# Nanobody design against a Streptomyces polyketide cyclase

This site on a Streptomyces polyketide cyclase poses a mixed chemical problem. Its strands and loops are rich in glycine, which offers backbone but no side chain to grip, and around the glycines lie glutamates, arginines and a few hydrophobic residues.

Target: MSGSIAQGTSQTHGNAHILHFLVRLPKRMEDVWPAVATPEGLSGWCTAVGFLQPRLDGAVSLPELGSGRVTAWDVDRVAEYTLEGGGRLRFHLERDGDTASVLRFTREFRGEGENEAVWRTRFERLIEYLGRG

Starting nanobody: EVQLQESGGGLVQAGGSLRLSCAASGSILSKNENGWYRQAPGKQREVVAVIFSDGETLYVDSVKGRFTISRDNAKNTVYLQMNSLKPEDTAVYYCNVRYVEDSNRLEWGKGTLVTVSS

The predicted pose of the binder on its target:
């Protein structure tokens, strides 16, 4: 099965925005987890990582997006990074049979200059990244 | 448009101290995330320290206990106090501001060179 990307409902309340994506991945959630939960993984497809303490309330710095704390951490299932100036990134993996998974992604941010096309391109890179093995 | 200007860099012997300053042209530092970053020759720019709008701070492990970030809102200036300097700290140091109300707006200073000799 090839990966696929679907955008869910997006929300805007004044200056605040929430984007939702569902990404079907041809890998088990346990095999996807490192891609969203490690510096090597995230930097390979998503964004540069300055540092990441992989635990609830751990410090995180993403030079392109900002710095903050890990606000959810459930190994193989949920990684959430809440950045003061950069908003929030939530990666929620769900099992889809024996060989696949679904990534439910939520992006919260303020202001302008970020849209679903940027994130769709990143998820295309994620699918390609995982295909390399 | 906000301008950031670093100062206080220079040459210092290992074990010495320097204090870097980053002055902003507007009253914007107290409401936003401010950071110090550094770039050594041939390397990518890396985070050193961050101070958040509420005053909470973060440090990369290699500088914890030696460096202190602080902000003086009245002077519209952010500081990096650098103690127990090591040759590995040699780099151009940059300050920045990231706007809490505009997640994709980021302003950088021009940088100040710190050289730590052994």
């Amino acid at each position: 099965m090839s990966g696929s990307i679907a955008q869910g409902t997006s929300q805007t309340h004044g200056n605040a925005h929430i984007l939702h994506f569902l990404v079907r991945l041809p890998k088990r959630m346990e095999d996807v987890w490192p891609a969203v939960a490690t510096p090597e993984g995230l930097s390979g497809w998503c964004t540069a990582v300055g540092f990441l303490q992989p635990r609830l309330d751990g410090a995180v710095s993403l030079p392109e997006l900002g710095s903050g704390r890990v606000t959810a951490w459930d190994v193989d299932r949920v990684a959430e990074y809440t950045l003061e100036g950069g908003g929030r990134l939530r990666f929620h993996l769900e099992r889809d049979g024996d060989t696949a998974s679904v990534l439910r992604f939520t992006r919260e941010f303020r202001g302008e200059g970020e849209n679903e096309a940027v994130w769709r391109t990143r998820f295309e890179r994620l699918i390609e990244y995982l295909g390399r093995g | 448009e906000v301008q950031l200007q670093e100062s206080g860099g220079g040459l210092v012997q290992a074990g010495g101290s320097l204090r870097l300053s980053c002055a902003a042209s507007g009253s914007i530092l107290s409401k936003n995330e401010n950071g110090w970053y550094r770039q050594a020759p041939g390397k990518q720019r890396e985070v050193v320290a961050v101070i958040f709008s509420d005053g909470e701070t973060l440090y990369v492990d290699s500088v914890k206990g030696r460096f202190t970030i602080s902000r003086d809102n009245a002077k519209n200036t952010v500081y990096l106090q650098m103690n127990s300097l090591k040759p590995e700290d040699t780099a151009v140091y940059y300050c920045n501001v990231r706007y809490v109300e505009d997640s994709n707006r980021l302003e950088w200073g021009k940088g100040t060179l710190v050289t730590v000799s052994s």

All structures and outcomes here come from computational prediction, not measurement. Numbering runs sequentially along each chain, without an antibody scheme, and residues are the nanobody's unless assigned to the target.

1. Leucine in place of Val50 in CDR2, with proline in place of Arg98 in CDR3, is predicted to weaken binding greatly. Val50 rests against target Ser67, while Arg98 hydrogen-bonds to the backbone of target Pro63 and Glu64. Proline cannot donate those bonds, a plausible cause, but this candidate cannot be placed reliably.

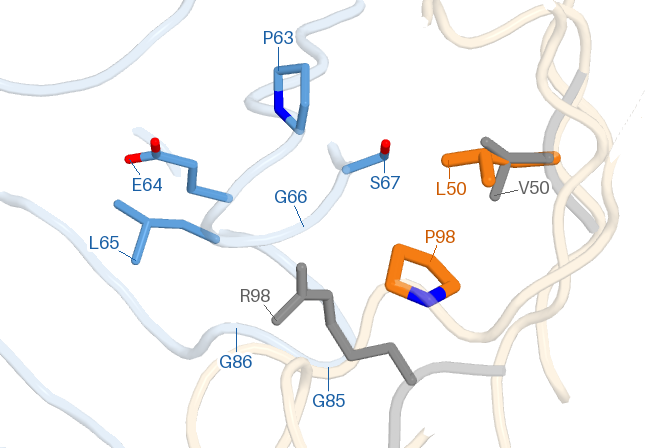
Proline for Arg98 and leucine for Val50, laid onto the earlier pose near target Pro63, Glu64 and Ser67, with old side chains gray, new ones orange and the target blue. Throughout, dashed lines are the polar contacts of just the one model drawn; some don't hold up in repeat predictions, and the text doesn't count them.

2. With leucine in place of Phe52 in CDR2 and arginine in place of Leu106 in CDR3, the nanobody should bind more tightly than the start. Leu52 still meets target Ser67 and Glu84, though no longer Gly68. Arg106 hydrogen-bonds to the backbone of target Pro63, which leucine only grazed. Either change could be responsible, and both carry forward.

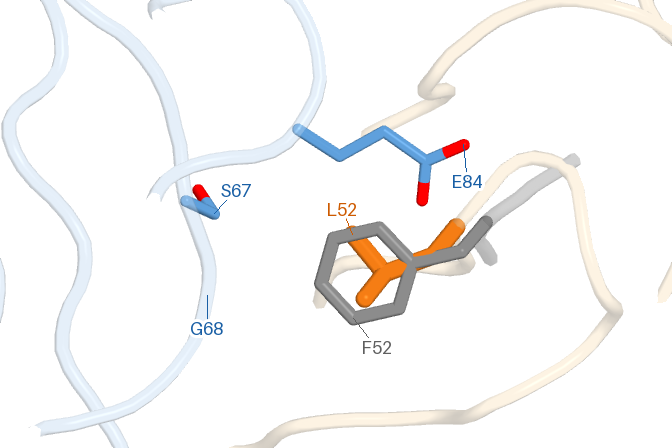
Leucine for Phe52, beside target Ser67, Gly68 and Glu84.

3. The candidate with glycine in place of Ser103 in CDR3 performs worse in the model than the best design so far. Serine hydrogen-bonds to the backbone of target Gly85 and Arg110 through both its hydroxyl and its main chain. Glycine loses all these bonds, perhaps partly by loosening the loop.

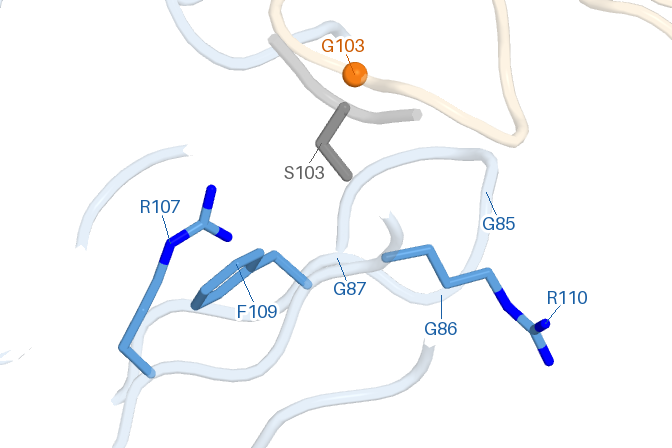
Glycine for Ser103, near target Gly85, Gly86 and Arg110.

4. Tryptophan in place of Tyr59 in CDR2, with glutamate in place of Ser103, sharply lowers predicted affinity. Either ring at 59 merely brushes target Phe51. Glu103 trades serine's backbone bonds for a salt bridge to target Arg107, but lies near target Glu114, where repulsion may outweigh that gain.

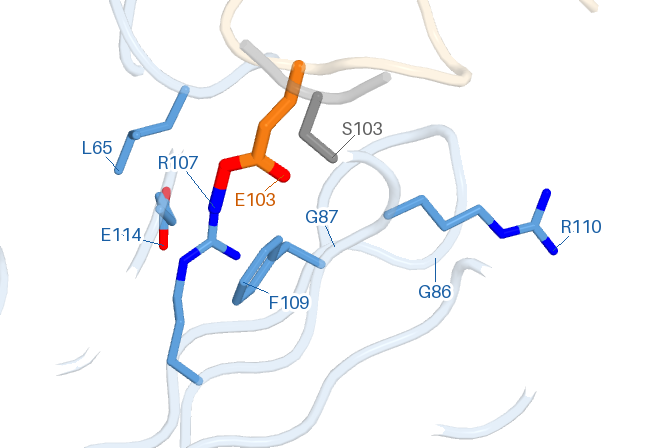
Glutamate for Ser103, near target Arg107, Arg110 and Glu114.

5. Serine in place of Val50, with threonine in place of Asp102 in CDR3, is predicted to weaken binding greatly. Position 102 stays peripheral, but residues 33, 50 and 52 all stop packing against target Ser67. Valine may therefore support a small cluster of contacts.

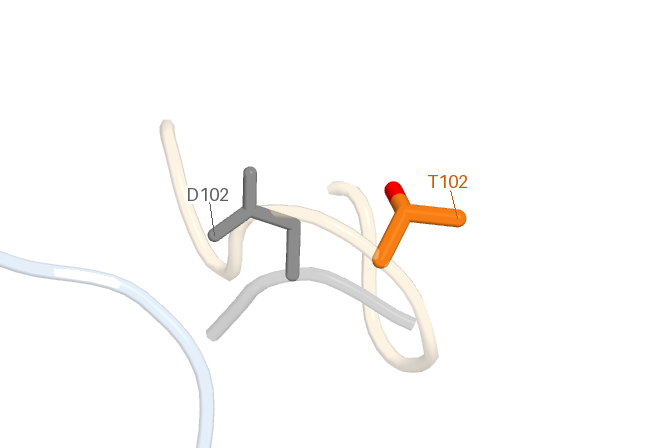
Threonine for Asp102, with the old binder laid onto the new pose and no target residue close enough to draw.

6. With leucine in place of Asp102, the nanobody should bind less tightly. Aspartate lightly touches target residues 110 to 112, whereas leucine finds no lasting partner, and Arg98 loses its bond to target Pro63. A polar residue may help position the loop.

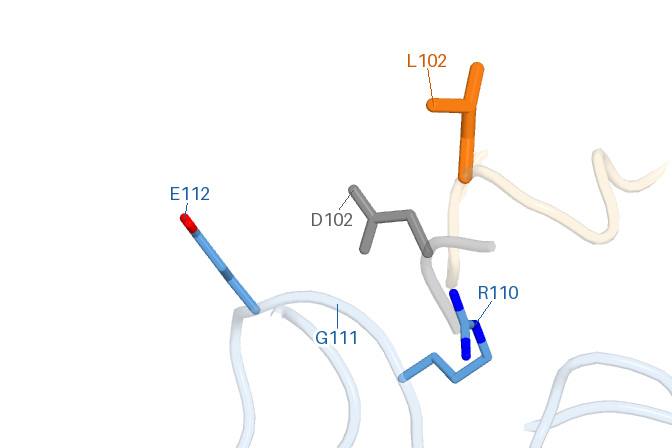
Leucine for Asp102, near target Arg110, Gly111 and Glu112.

7. The candidate with asparagine in place of Asp102 is computed to perform on par with the best design so far, and is not kept. It gains packing against target Gly111, while Ser103 loses a bond to target Gly85. The negative charge seems dispensable here.

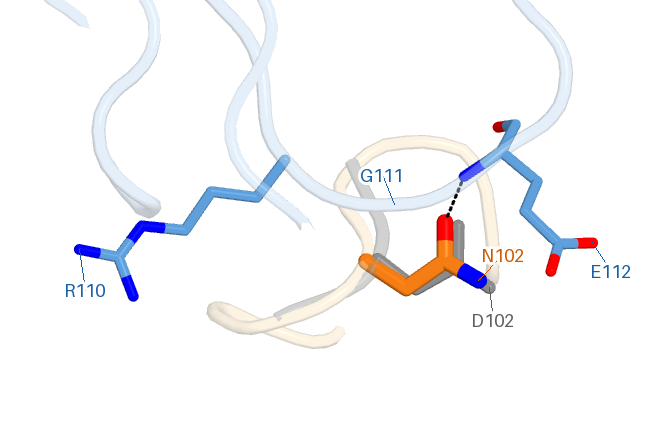
Asparagine for Asp102, near target Arg110, Gly111 and Glu112.

8. Lysine in place of Ser53 in CDR2, with alanine in place of Glu101 in CDR3, greatly reduces expected affinity. Both main chains keep their bonds, but serine's side-chain bond to target Glu84 and glutamate's salt bridge to target Arg110 disappear. Lysine lies against Glu84 without forming a compensating salt bridge.

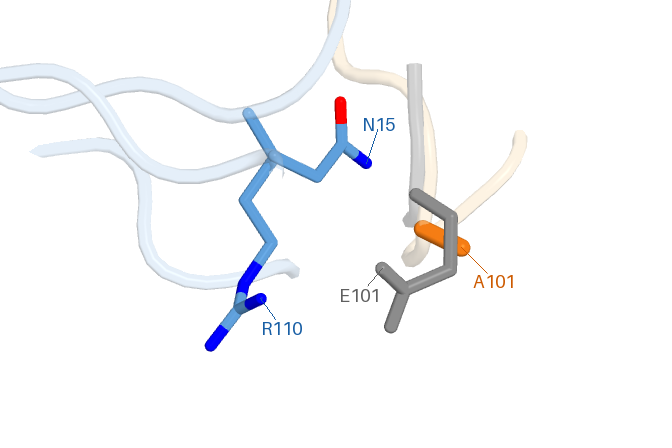
Alanine for Glu101, near target Asn15 and Arg110.

9. Valine in place of Tyr59, with tryptophan in place of Arg98, is predicted to weaken binding severely. No dependable pose emerges, as happened when proline replaced Arg98. Since Tyr59 only skims the target, losing arginine's backbone bonds is the likelier cause.

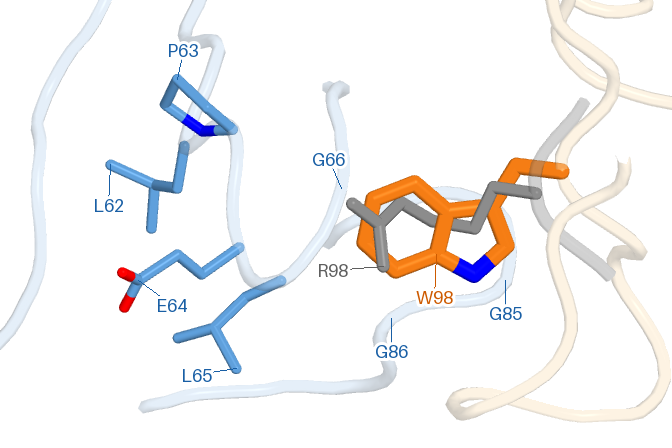
Tryptophan for Arg98, near target Pro63, Glu64, Leu65 and Gly66.

10. With phenylalanine back in place of Leu52 and valine in place of Glu101, the nanobody should bind far less tightly. The ring regains target Gly68, but valine cannot form the salt bridge to target Arg110. That again suggests the charge matters, although the reversion may contribute.

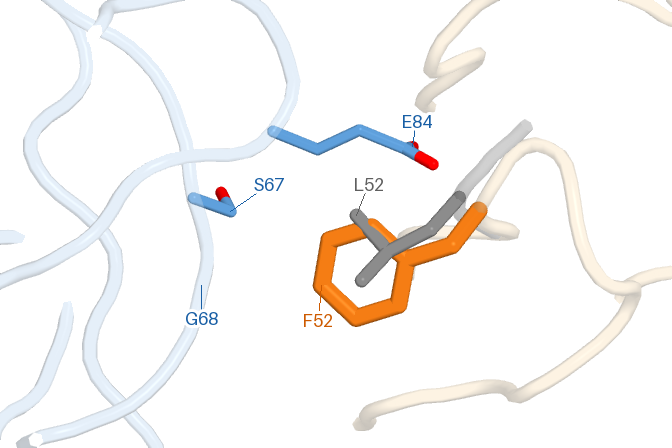
Phenylalanine for Leu52, beside target Ser67, Gly68 and Glu84.

11. The candidate with aspartate in place of Ser103 and tyrosine in place of neighbouring Asn104 performs far worse in the model. Asp103 gains a salt bridge to target Arg110, and Tyr104 exchanges a bond to target Glu112 for one to target Glu114. These contacts do not explain the drop, though Arg98 does lose hold of target Glu64 and Leu65.

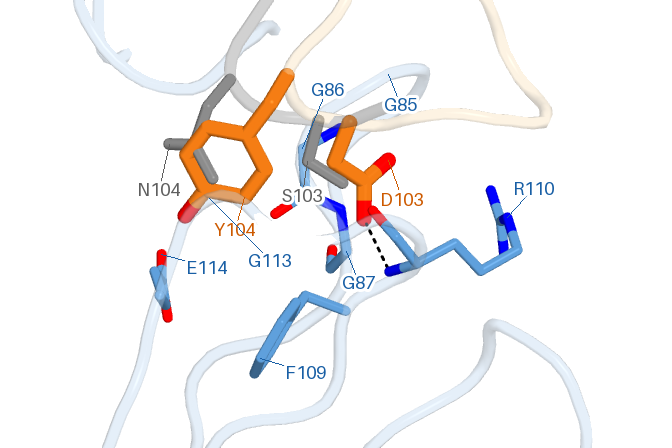
Aspartate for Ser103 and tyrosine for Asn104, near target Phe109, Arg110 and Glu114.

12. Methionine in place of Tyr59, with aspartate in place of Glu101, lowers predicted affinity. Position 59 remains marginal. Asp101 keeps the charge but loses both the bridge to target Arg110 and the main-chain bond to target Asn15, suggesting that glutamate's reach matters too.

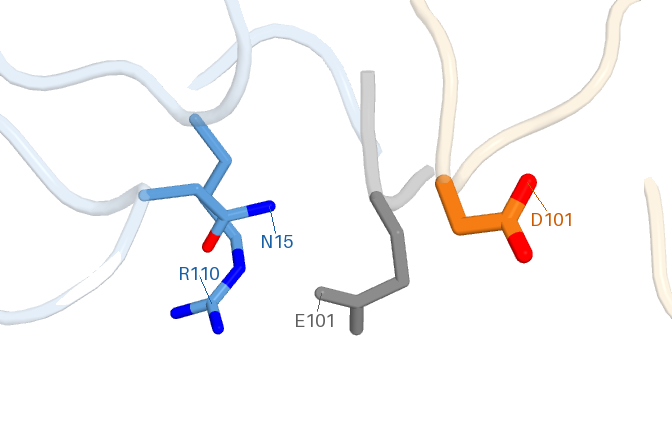
Aspartate for Glu101, near target Asn15 and Arg110.

13. Serine in place of Val50, with isoleucine in place of Ser53, is predicted to weaken binding greatly. Ser50 hydrogen-bonds to target Ser67, but packing there by residues 50 and 52 is again lost. Isoleucine also lacks a hydroxyl for target Glu84, so both changes may cost something.

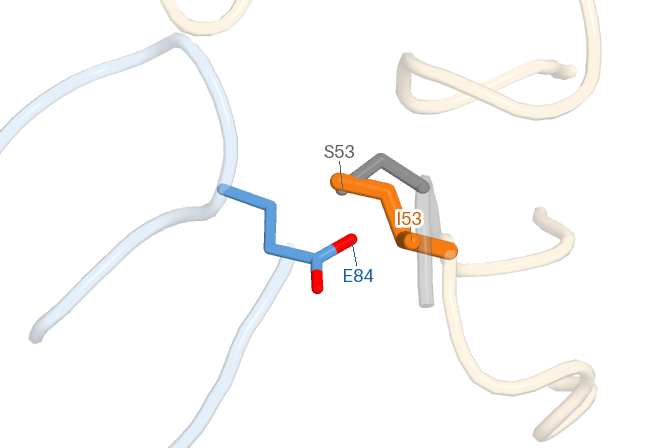
Isoleucine for Ser53, beside target Glu84.

14. With arginine in place of Glu56 in CDR2 and threonine in place of Tyr99 in CDR3, the nanobody should bind much less tightly. Position 99 hardly engages the target either way. Arg56 turns a salt bridge with target Arg69 into a meeting of positive charges, the probable problem.

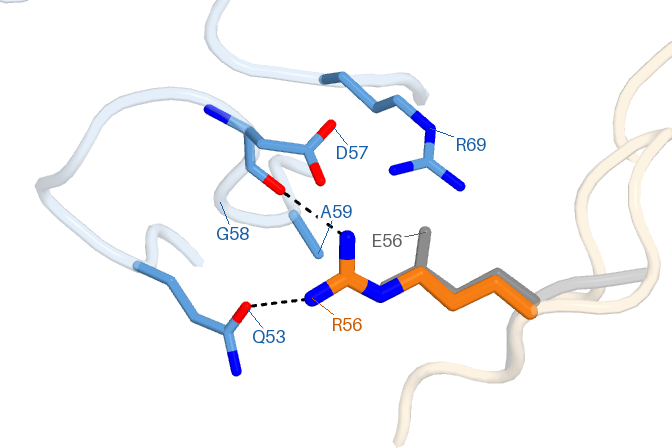
Arginine for Glu56 near target Asp57 and Arg69, with the old binder laid onto the new pose.

15. The candidate with arginine in place of Asn104 and glutamine in place of Arg106 is computed to match the best design so far, and is not kept. Arg104 preserves the bond to the backbone of target Glu112. Gln106 loses the bond to target Pro63, possibly offset by a new one from Ser103 to target Leu65.

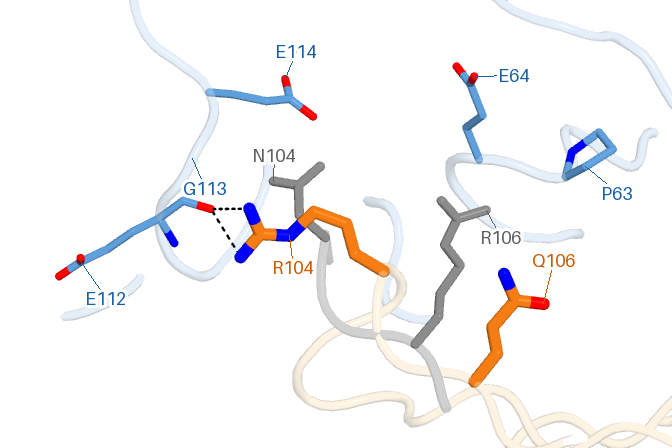
Arginine for Asn104 and glutamine for Arg106, near target Pro63, Glu112 and Glu114.

16. Aspartate in place of Glu56 improves predicted affinity and carries forward. The salt bridge to target Arg69 survives, and Leu58 gains contact with target Ala59. The shorter acid may let CDR2 sit more snugly, or lose less freedom on binding.

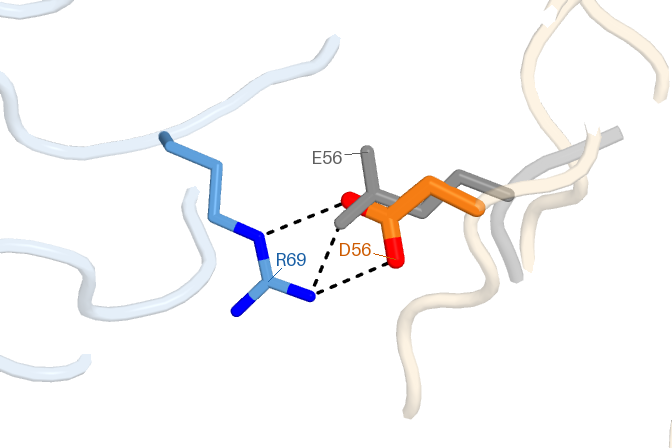
Aspartate for Glu56, beside target Arg69.

17. Lysine in place of Tyr59, with asparagine in place of Asp102, is predicted to weaken binding. Position 59 loses a glancing contact with target Gln53, and position 102 loosens the packing it now has against target Gly111. Asparagine was neutral earlier, so suspicion falls on lysine, although the background differs.

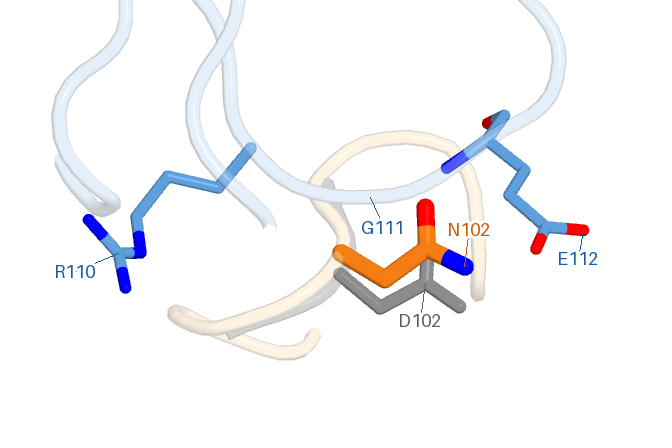
Asparagine for Asp102, near target Arg110, Gly111 and Glu112.

18. With threonine in place of Val100 and tyrosine in place of Ser103, both in CDR3, the nanobody should bind more tightly, and both are kept. Threonine retains valine's packing and adds a hydrogen bond to target Glu84. Tyrosine gives up a main-chain bond to target Arg110, but covers target Leu65, Gly85, Gly86 and Phe109 and hydrogen-bonds to target Glu114. The glycines plausibly leave room for a flat ring, though neither change is tested alone.

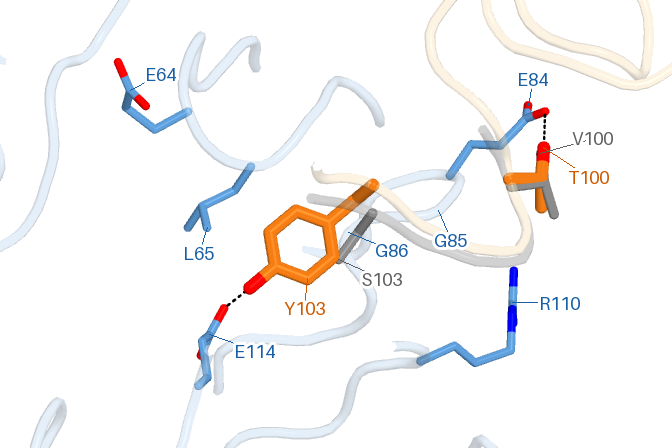
Tyrosine for Ser103 and threonine for Val100, near target Leu65, Glu84, Gly85 and Glu114.

The best design overall is candidate 18, carrying Leu52, Asp56, Thr100, Tyr103 and Arg106. Its interface is confidently modelled, and it is predicted to bind far better than the start.

Final nanobody: EVQLQESGGGLVQAGGSLRLSCAASGSILSKNENGWYRQAPGKQREVVAVILSDGDTLYVDSVKGRFTISRDNAKNTVYLQMNSLKPEDTAVYYCNVRYTEDYNRREWGKGTLVTVSS

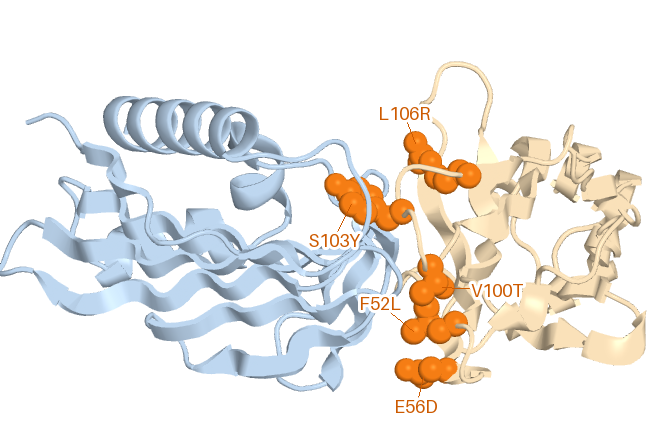
The final complex, with the target pale blue, the nanobody pale orange and side chains that differ from the start as orange spheres.

The predictions favor a binder that offers hydrogen-bond donors to this target's backbone and acids: Arg98 and the apparently more replaceable Arg106 for target Pro63, hydroxyls at 53 and 100 for target Glu84, and tyrosine at 103 across the glycines to target Glu114. They favor acids of suitable length opposite the arginines, aspartate at 56 for target Arg69 and glutamate at 101 for target Arg110. Aliphatic residues at 50, 52 and 58 surround target Ser67, which Glu33 hydrogen-bonds, while framework Val47 and Val60 cover target Phe51.

Single changes argue against glycine at 103 and leucine at 102. With less certainty, paired changes argue against replacing Arg98, Val50, Ser53 or Glu101, placing a positive charge at 56, or putting an acid at 103.